# Replacements in a minibinder for a Subdoligranulum discoidin domain-containing protein

The target is a discoidin domain-containing protein from Subdoligranulum.

Target sequence: MGLMSVGGTGGGQYKNLVPPLTSTSQNGYKVTASSYRYTENDVVKAFDGETDNAAWGIGSDYTDRIFVNSSNTNQSITVELPQAKEVRMVVILYTSPARQGVGRAASISVSGSNDGSRYTPLDGAAATTGVFMRSKGDTTKYKYYKIDMTRESEFIGIIELMLLGK

Starting binder sequence: MTLEEMIKDPKYKEVGEDLDKVKDAFSELEGDRELVEKHLNEAIDKVVKKGYKNLHKLLVQIIVELIDSLNNLSN

Predicted structure:
Amino acid sequence: MGLMSVGGTGGGQYKNLVPPLTSTSQNGYKVTASSYRYTENDVVKAFDGETDNAAWGIGSDYTDRIFVNSSNTNQSITVELPQAKEVRMVVILYTSPARQGVGRAASISVSGSNDGSRYTPLDGAAATTGVFMRSKGDTTKYKYYKIDMTRESEFIGIIELMLLGK
Amino acid sequence: MTLEEMIKDPKYKEVGEDLDKVKDAFSELEGDRELVEKHLNEAIDKVVKKGYKNLHKLLVQIIVELIDSLNNLSN
């Protein structure tokens, strides 16, 4: 289905560095969100590997299969890897902006850290609000990556957030 | 179906336009626009055949397939 695999490093290939998670802290991976709407919309839903789910299901609740932030709030998501890795691209698969006031970010930025406190902006640019590309010359390996998102809808909804690297 | 055909088809136009932006982003990162376009067209063809009715789900699955394809580069 739409499962992302975690593989070893290979020249010229990009791997999702975060395996499917069932909890916010698992096997040296930790994921944290600055806010979330309901318990079932907590940040683990952006990393559970489920991309062919009913993210656009019925009802007024934002589906229990996606991440959804707090109302009218910009958003930060932090990912701790078990060891420092070179993330090259961040891909965010959002929910549709036309449904239930849940949409994409208006802009994103990405920063890295090796102590979890002091973050350095990655050299690069957001090609779209769901795709950040790191500059080829910026190769520093970080243990922590923080994705900052500004909102344009009442909520930001994320089906899956991927850190692609080697 | 190719990205060009998708953009010209009123049913798929919005999906195709989003995928064109995705193609550009991956082309810049890969440094090989023809490679990315080839794998994207293969991803489009593969996923469209699954018959998703929800166009946003279609878009998401094409992006996932493209990423998988580029990761394998053995195709």

Every structure and every verdict on binding here comes from computation, with no experimental measurement behind it.

## Design 1

Glu28, in the binder's helix 2, rests against target Met133. What follows when p.Glu28Asp keeps the charge but shortens the side chain?

Result: The replacement is a predicted loss, so the starting sequence remains the working design. Asp28 has no lasting contact with the target, and the binder shifts. Charge alone seems insufficient without the reach of glutamate.

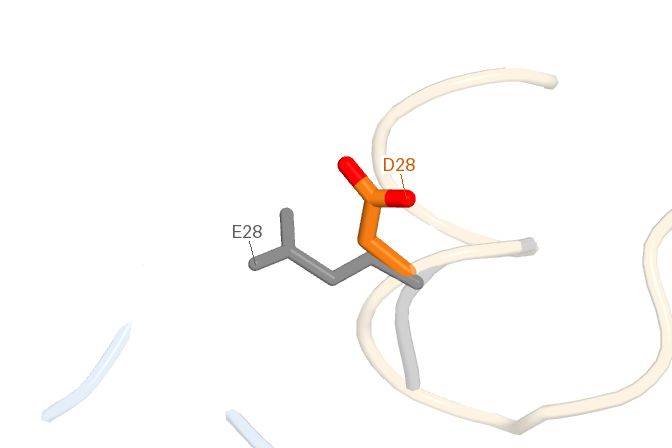
The p.Glu28Asp site with the old binder laid onto the new pose, old side chain gray and new orange; target residues, blue in other close-ups, are too distant to appear. Throughout, dashed lines are the polar contacts of just the one model drawn; the text follows the consensus of the predictions, so the two can differ.

## Design 2

Binder Lys21, also in helix 2, lies against Thr128 on a target strand. How does p.Lys21Met, an uncharged side chain of similar shape, fare?

Result: It is strongly disfavored by the calculation, which finds no reliable placement for the binder. Lysine's charged tip may matter, though the contact with Thr128 does not explain why.

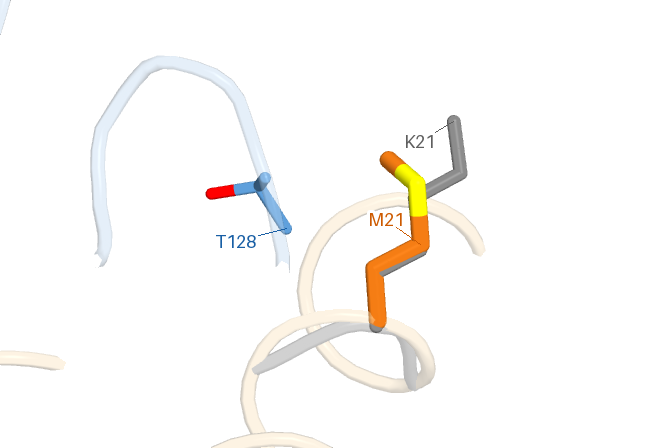
The p.Lys21Met variant laid onto the earlier pose, beside target Thr128.

## Design 3

In helix 4, binder Ile67 nestles among Val91, Met162 and Leu164 on the target's strands. What is the effect of p.Ile67Gln?

Result: The predicted effect is strongly negative. The binder's position becomes uncertain, plausibly because a polar amide finds no hydrogen-bond partners among these hydrophobic side chains.

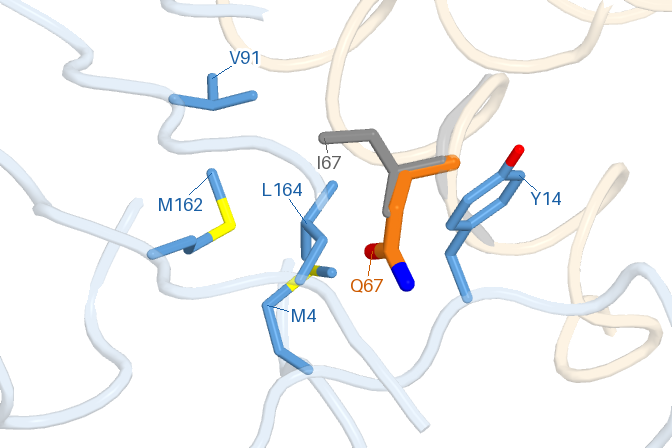
The p.Ile67Gln variant laid onto the earlier pose, with target Met4, Tyr14, Val91, Met162 and Leu164.

## Design 4

Threonine branches next to the backbone, as isoleucine does. What does p.Ile67Thr do where the binder meets target Val91, Met162 and Leu164?

Result: This is a large predicted loss. Thr67 touches target Tyr14 instead, and the binder shifts. Binder Asp18 and Val60 gain contacts with target Thr128 and Val91, respectively, but helix 2 loses packing against target Met89, Met133 and Leu164. Threonine is probably too small and polar to fill isoleucine's place.

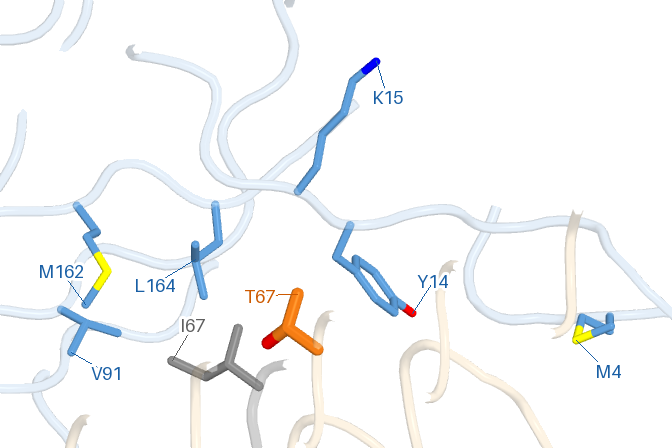
The p.Ile67Thr site among target Tyr14, Val91, Met162, Leu164 and their neighbors.

## Design 5

Gly31 sits in a binder loop and makes no persistent contact with the target. How does the complex respond to p.Gly31Pro?

Result: The replacement is computed to be highly unfavorable, and no dependable pose emerges. Contacts offer no explanation; the loop may need a backbone conformation that glycine allows and proline's ring forbids.

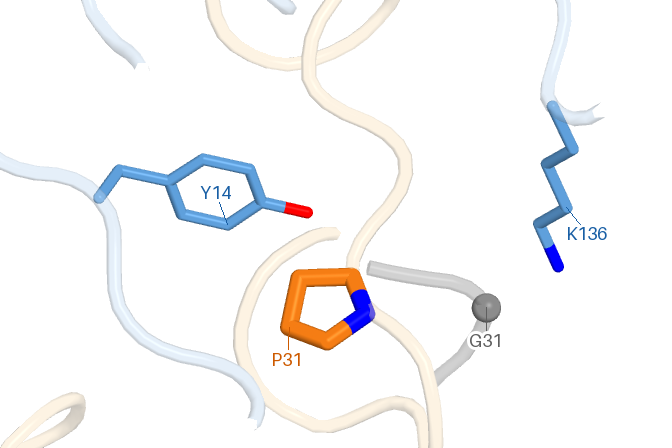
The p.Gly31Pro variant laid onto the earlier pose, near target Tyr14 and Lys136.

## Design 6

Binder Glu28 touches the hydrophobic side chain of target Met133. What happens when p.Glu28Met makes it hydrophobic too?

Result: The change is predicted to destabilize the complex greatly. Met28 finds no regular partner, and as the binder shifts, its His56 leaves target Trp56 and its Ile63 leaves target Leu93. Together with the aspartate design, this suggests that position 28 needs both length and charge.

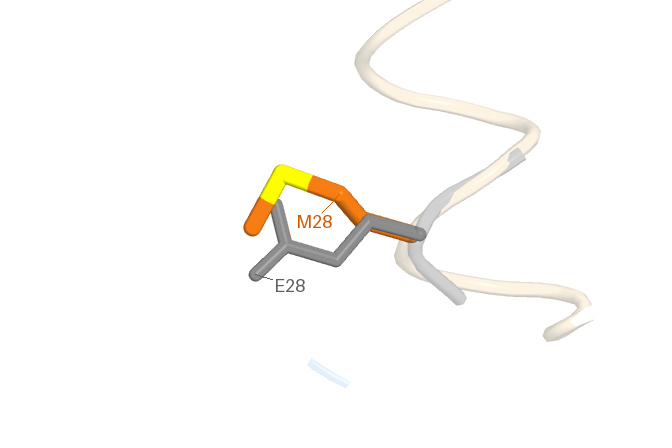
The p.Glu28Met site with the old binder laid onto the new pose and no target residue near enough to draw.

## Design 7

Asn71, in the binder's C-terminal loop, hydrogen-bonds to the backbone of target Tyr14 and leans on target Lys15. What comes of the smaller polar side chain in p.Asn71Ser?

Result: It brings a predicted gain, and Ser71 enters the working design. The bond to Tyr14 persists, the Lys15 packing goes, and the backbone of Ser71 hydrogen-bonds to target Gln13. A shorter side chain may let the two loops approach more closely.

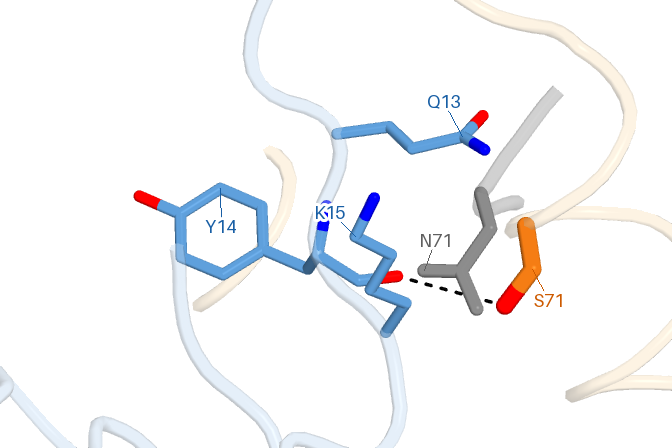
The p.Asn71Ser site with target Gln13, Tyr14 and Lys15.

## Design 8

In the working design, binder Ile67 contacts target Val91 and Met162. How is p.Ile67Leu, which moves only the branch point, judged?

Result: The calculation strongly disfavors it. The binder adopts a different pose, with Leu67 against target Tyr14 and Met89. Since glutamine, threonine and leucine all fare poorly, the site appears to need isoleucine's shape as well as its hydrophobicity.

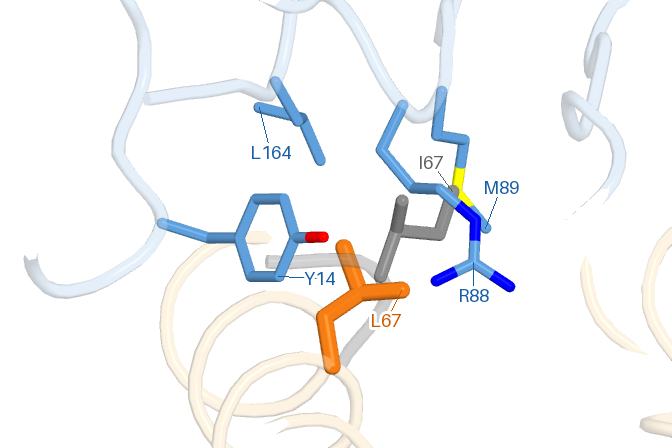
The p.Ile67Leu site with the old binder laid onto the new pose, showing target Tyr14, Arg88, Met89 and Leu164.

## Design 9

Binder His56, in helix 4, hydrogen-bonds to the backbone of target Tyr94 and Thr95 and touches target Ser96. What does p.His56Thr bring?

Result: A large predicted loss follows. Thr56 keeps only the Ser96 contact, the pose moves, and binder Lys57 stops packing against target Asn53. Threonine's hydroxyl probably cannot reach the backbone groups that the histidine ring does.

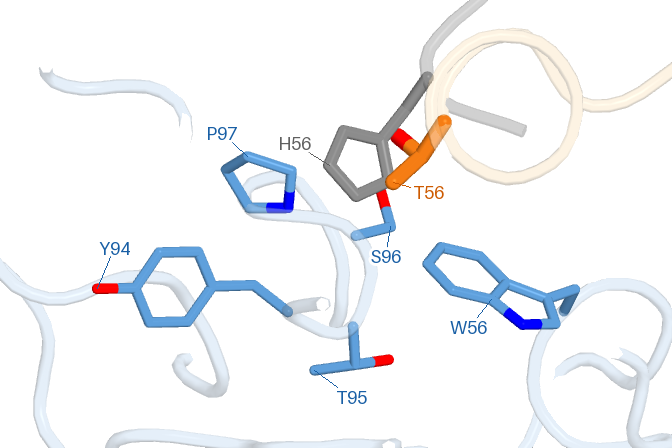
The p.His56Thr site with target Trp56, Tyr94, Thr95, Ser96 and Pro97.

## Design 10

Binder Lys21 still lies along target Thr128. What if p.Lys21Ile puts a branched hydrophobic residue there?

Result: The effect is computed to be very unfavorable, and the binder cannot be placed with confidence. Both isoleucine and methionine remove the charge, which hints that this position needs more than a nonpolar surface.

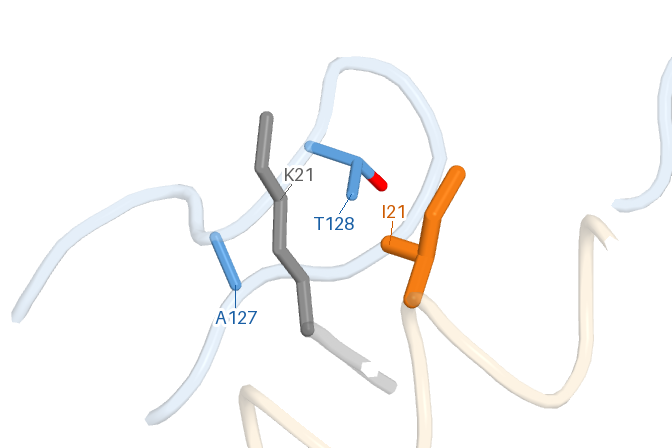
The p.Lys21Ile site with target Ala127 and Thr128.

## Design 11

The ring of binder His56 bonds to the target backbone at Tyr94 and Thr95, beside Ser96. How does the nonpolar replacement p.His56Ile compare?

Result: Its predicted effect is sharply negative. The binder docks differently, with Ile56 against target Thr51, Trp56 and Leu93. As with threonine, the backbone hydrogen bonds vanish, so they likely help set the binder's orientation.

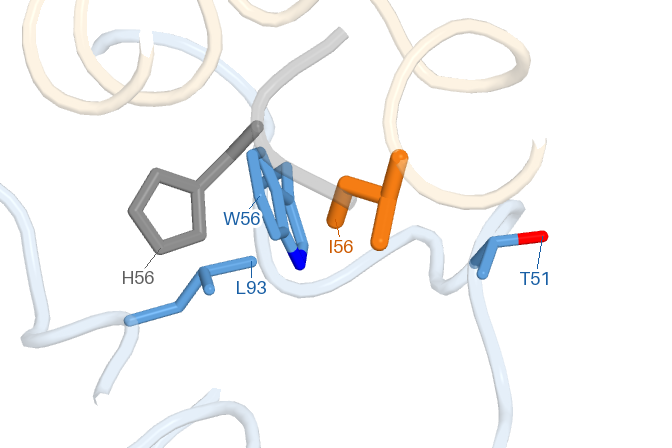
The p.His56Ile site with the old binder laid onto the new pose, showing target Thr51, Trp56 and Leu93.

## Design 12

Ala25, in the binder's helix 2, only grazes target Met89, Ala127, Val131 and Met133. What is the outcome of p.Ala25Asp?

Result: The replacement is predicted to destabilize the complex severely. The binder slides, leaving Asp25 in faint contact with target Arg88, Met133, Arg134 and Lys136. Binder Val22 and Leu29 gain contacts, while its Lys21, Phe26 and Glu28 lose target Thr128, Leu164 and Met133, respectively. The nonpolar surface facing alanine probably cannot accommodate a larger, charged group.

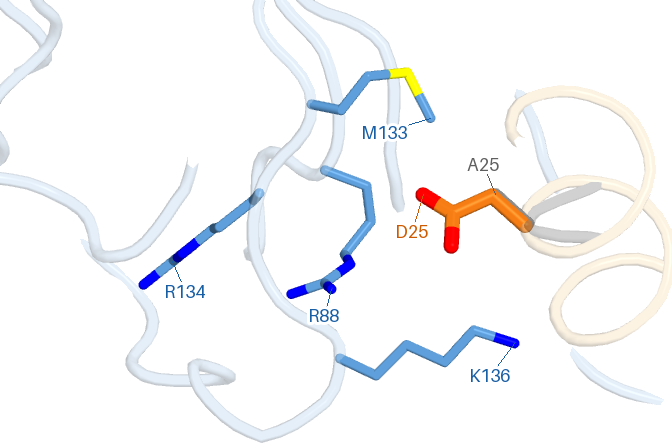
The p.Ala25Asp site with the old binder laid onto the new pose, showing target Arg88, Met133, Arg134 and Lys136.

## Design 13

Binder Asp18, in helix 2, just brushes target Thr128. What difference does the extra methylene of p.Asp18Glu make?

Result: The replacement is favored by the calculation, and Glu18 joins Ser71 in the working design. It now packs against Thr128, probably because the longer side chain closes the gap while keeping the same charge.

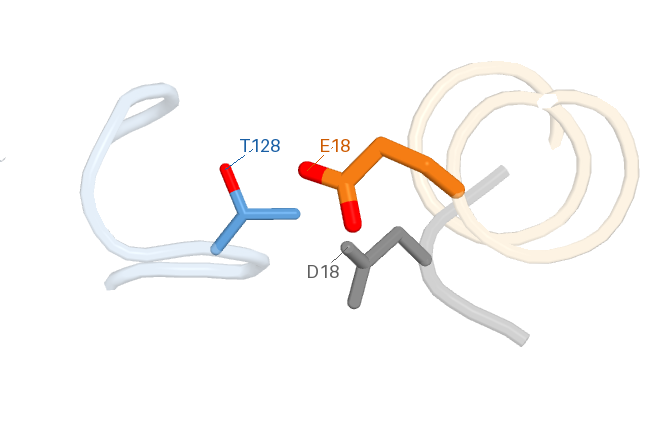
The p.Asp18Glu site with target Thr128.

## Design 14

Phe26, in the binder's helix 2, covers Met89 and Leu164 on the target's strands. How does p.Phe26Leu, smaller but still hydrophobic, perform?

Result: The predicted loss is large. Leu26 reaches only Met89, the pose shifts, and binder Ser71 loses its hydrogen bond to the backbone of target Tyr14. The aromatic ring seems necessary to span this patch.

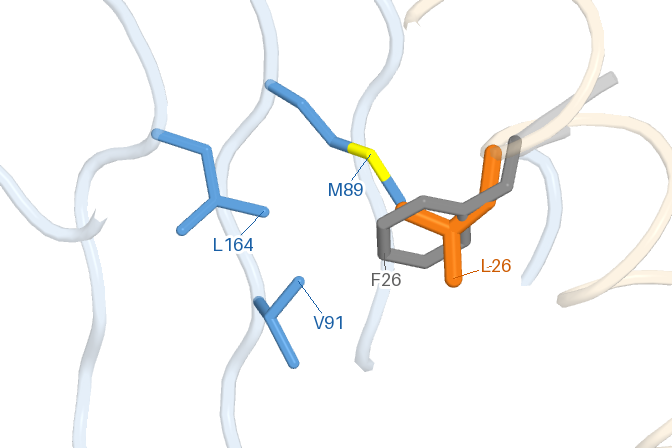
The p.Phe26Leu site with target Met89, Val91 and Leu164.

## Design 15

Binder Glu18 now rests on target Thr128. What happens when p.Glu18His exchanges its carboxylate for a ring?

Result: This design is heavily disfavored by the calculation and yields no trustworthy pose. Of the residues tried here, a long, flexible acid appears most suitable, although the contacts do not account for so large a drop.

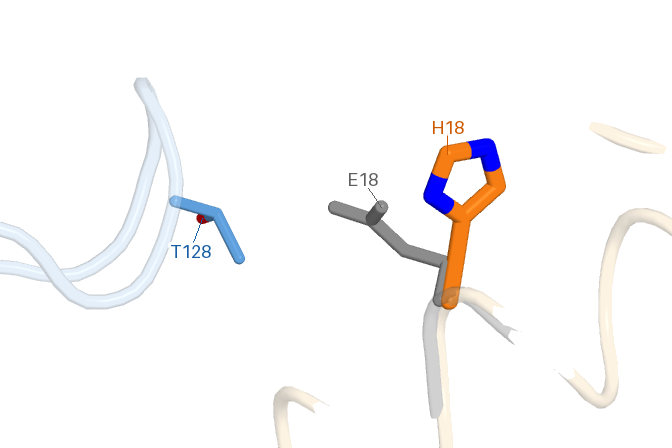
The p.Glu18His variant laid onto the earlier pose, beside target Thr128.

## Design 16

Asn72, in the binder's C-terminal loop, has no consistent partner on the target. What does the hydrophobic replacement p.Asn72Leu do?

Result: It is predicted to stabilize the complex, and Leu72 is carried into the working design. It packs against target Tyr14 and Leu164 and forms a backbone-to-backbone hydrogen bond with target Asn16, which binder Ser74 now also touches. Binder Ser71 trades its bond to Tyr14 for a backbone bond to target Lys15, and binder Ile67 loses target Val91. Leucine likely anchors the loop at the edge of the hydrophobic patch.

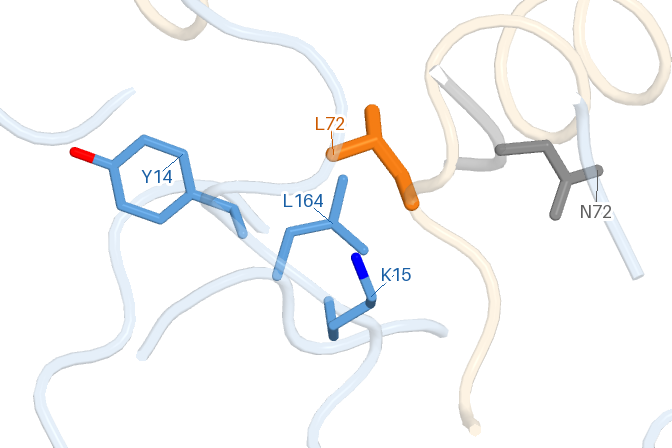
The p.Asn72Leu site with the old binder laid onto the new pose, showing target Tyr14, Lys15 and Leu164.

## Design 17

Binder Lys57, in helix 4, hydrogen-bonds to the backbone of target Asn53 and lies against that residue and target Trp56. What does the charge reversal p.Lys57Glu produce?

Result: The predicted effect is about neutral, and the working design keeps Lys57. Glu57 retains only the packing with Asn53, and binder Leu72 loses target Leu164. Meanwhile, binder Glu28 forms a salt bridge with target Arg88, binder Ile67 regains target Val91, and the backbone of binder Leu70 bonds to target Gln13. These changes may roughly cancel.

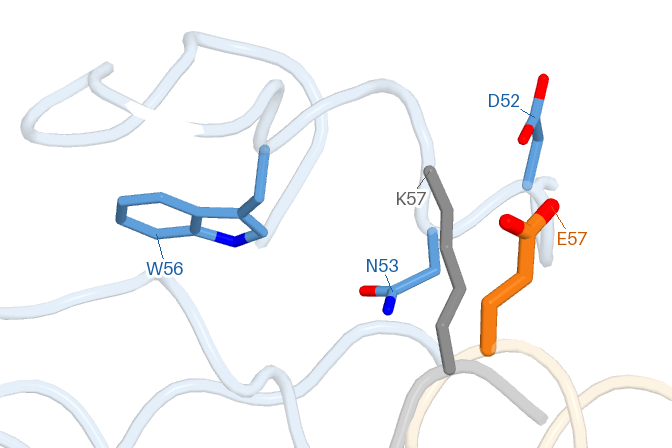
The p.Lys57Glu site with target Asp52, Asn53 and Trp56.

## Design 18

Ser74, in the loop at the binder's end, touches target Asn16. How does the longer, charged side chain of p.Ser74Glu fare?

Result: It is computed to be strongly unfavorable, leaving the binding mode unresolved. Glutamate may crowd the target's loop or bring an unsuitable charge, but without a reliable structure the cause stays open.

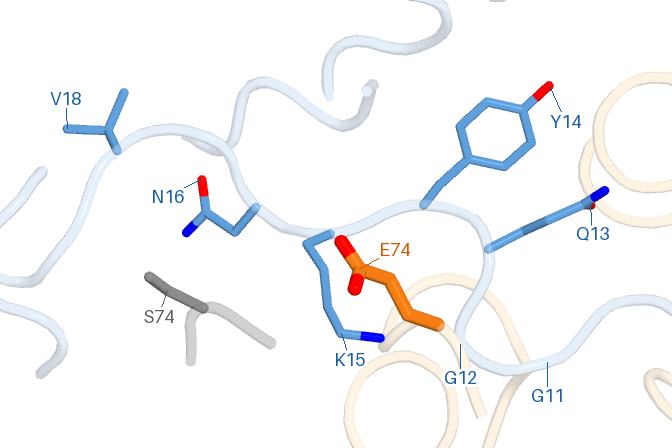
The p.Ser74Glu variant laid onto the earlier pose, with target Gly11 through Asn16 and Val18.

## The final design

The best design carries p.Asp18Glu/p.Asn71Ser/p.Asn72Leu. It represents a large predicted gain over the start, and its interface is modelled with confidence.

Final binder sequence: MTLEEMIKDPKYKEVGEELDKVKDAFSELEGDRELVEKHLNEAIDKVVKKGYKNLHKLLVQIIVELIDSLSLLSN

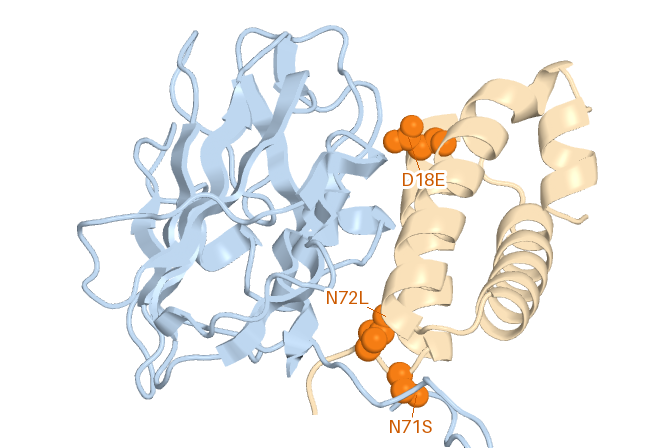
The whole final complex, with the target pale blue, the binder pale orange and the side chains of p.Asp18Glu/p.Asn71Ser/p.Asn72Leu as orange spheres.

## What this target wants from a binder

The predictions favor closely fitted hydrophobic side chains over the target's strands: an aromatic ring at binder position 26 against target Met89 and Leu164, and isoleucine at 67 against target Met162. Even leucine is strongly disfavored at both. Binder Leu29, Val60, Gln61, Ile63 and Val64 also line the interface, but their alternatives are untested.

Around this core, the calculation prefers polar residues with enough reach. Binder His56 bonds to the target backbone at Tyr94 and Thr95, binder Glu18 and Lys21 meet target Thr128, and binder Glu28 meets target Met133. Binder position 57 accepts lysine or glutamate about equally.

Along the target loop from Tyr14 to Asn16, the favored binder tail has small serines at 71 and 74 and a hydrophobic leucine at 72, with backbone hydrogen bonds joining the chains.

The predictions argue against nonpolar replacements at binder positions 21, 28 and 56, shorter side chains at 28 and 56, polar ones at 67, histidine at 18 and glutamate at 74. They also disfavor aspartate at 25 and proline at 31, so a residue with little target contact is not necessarily free to change.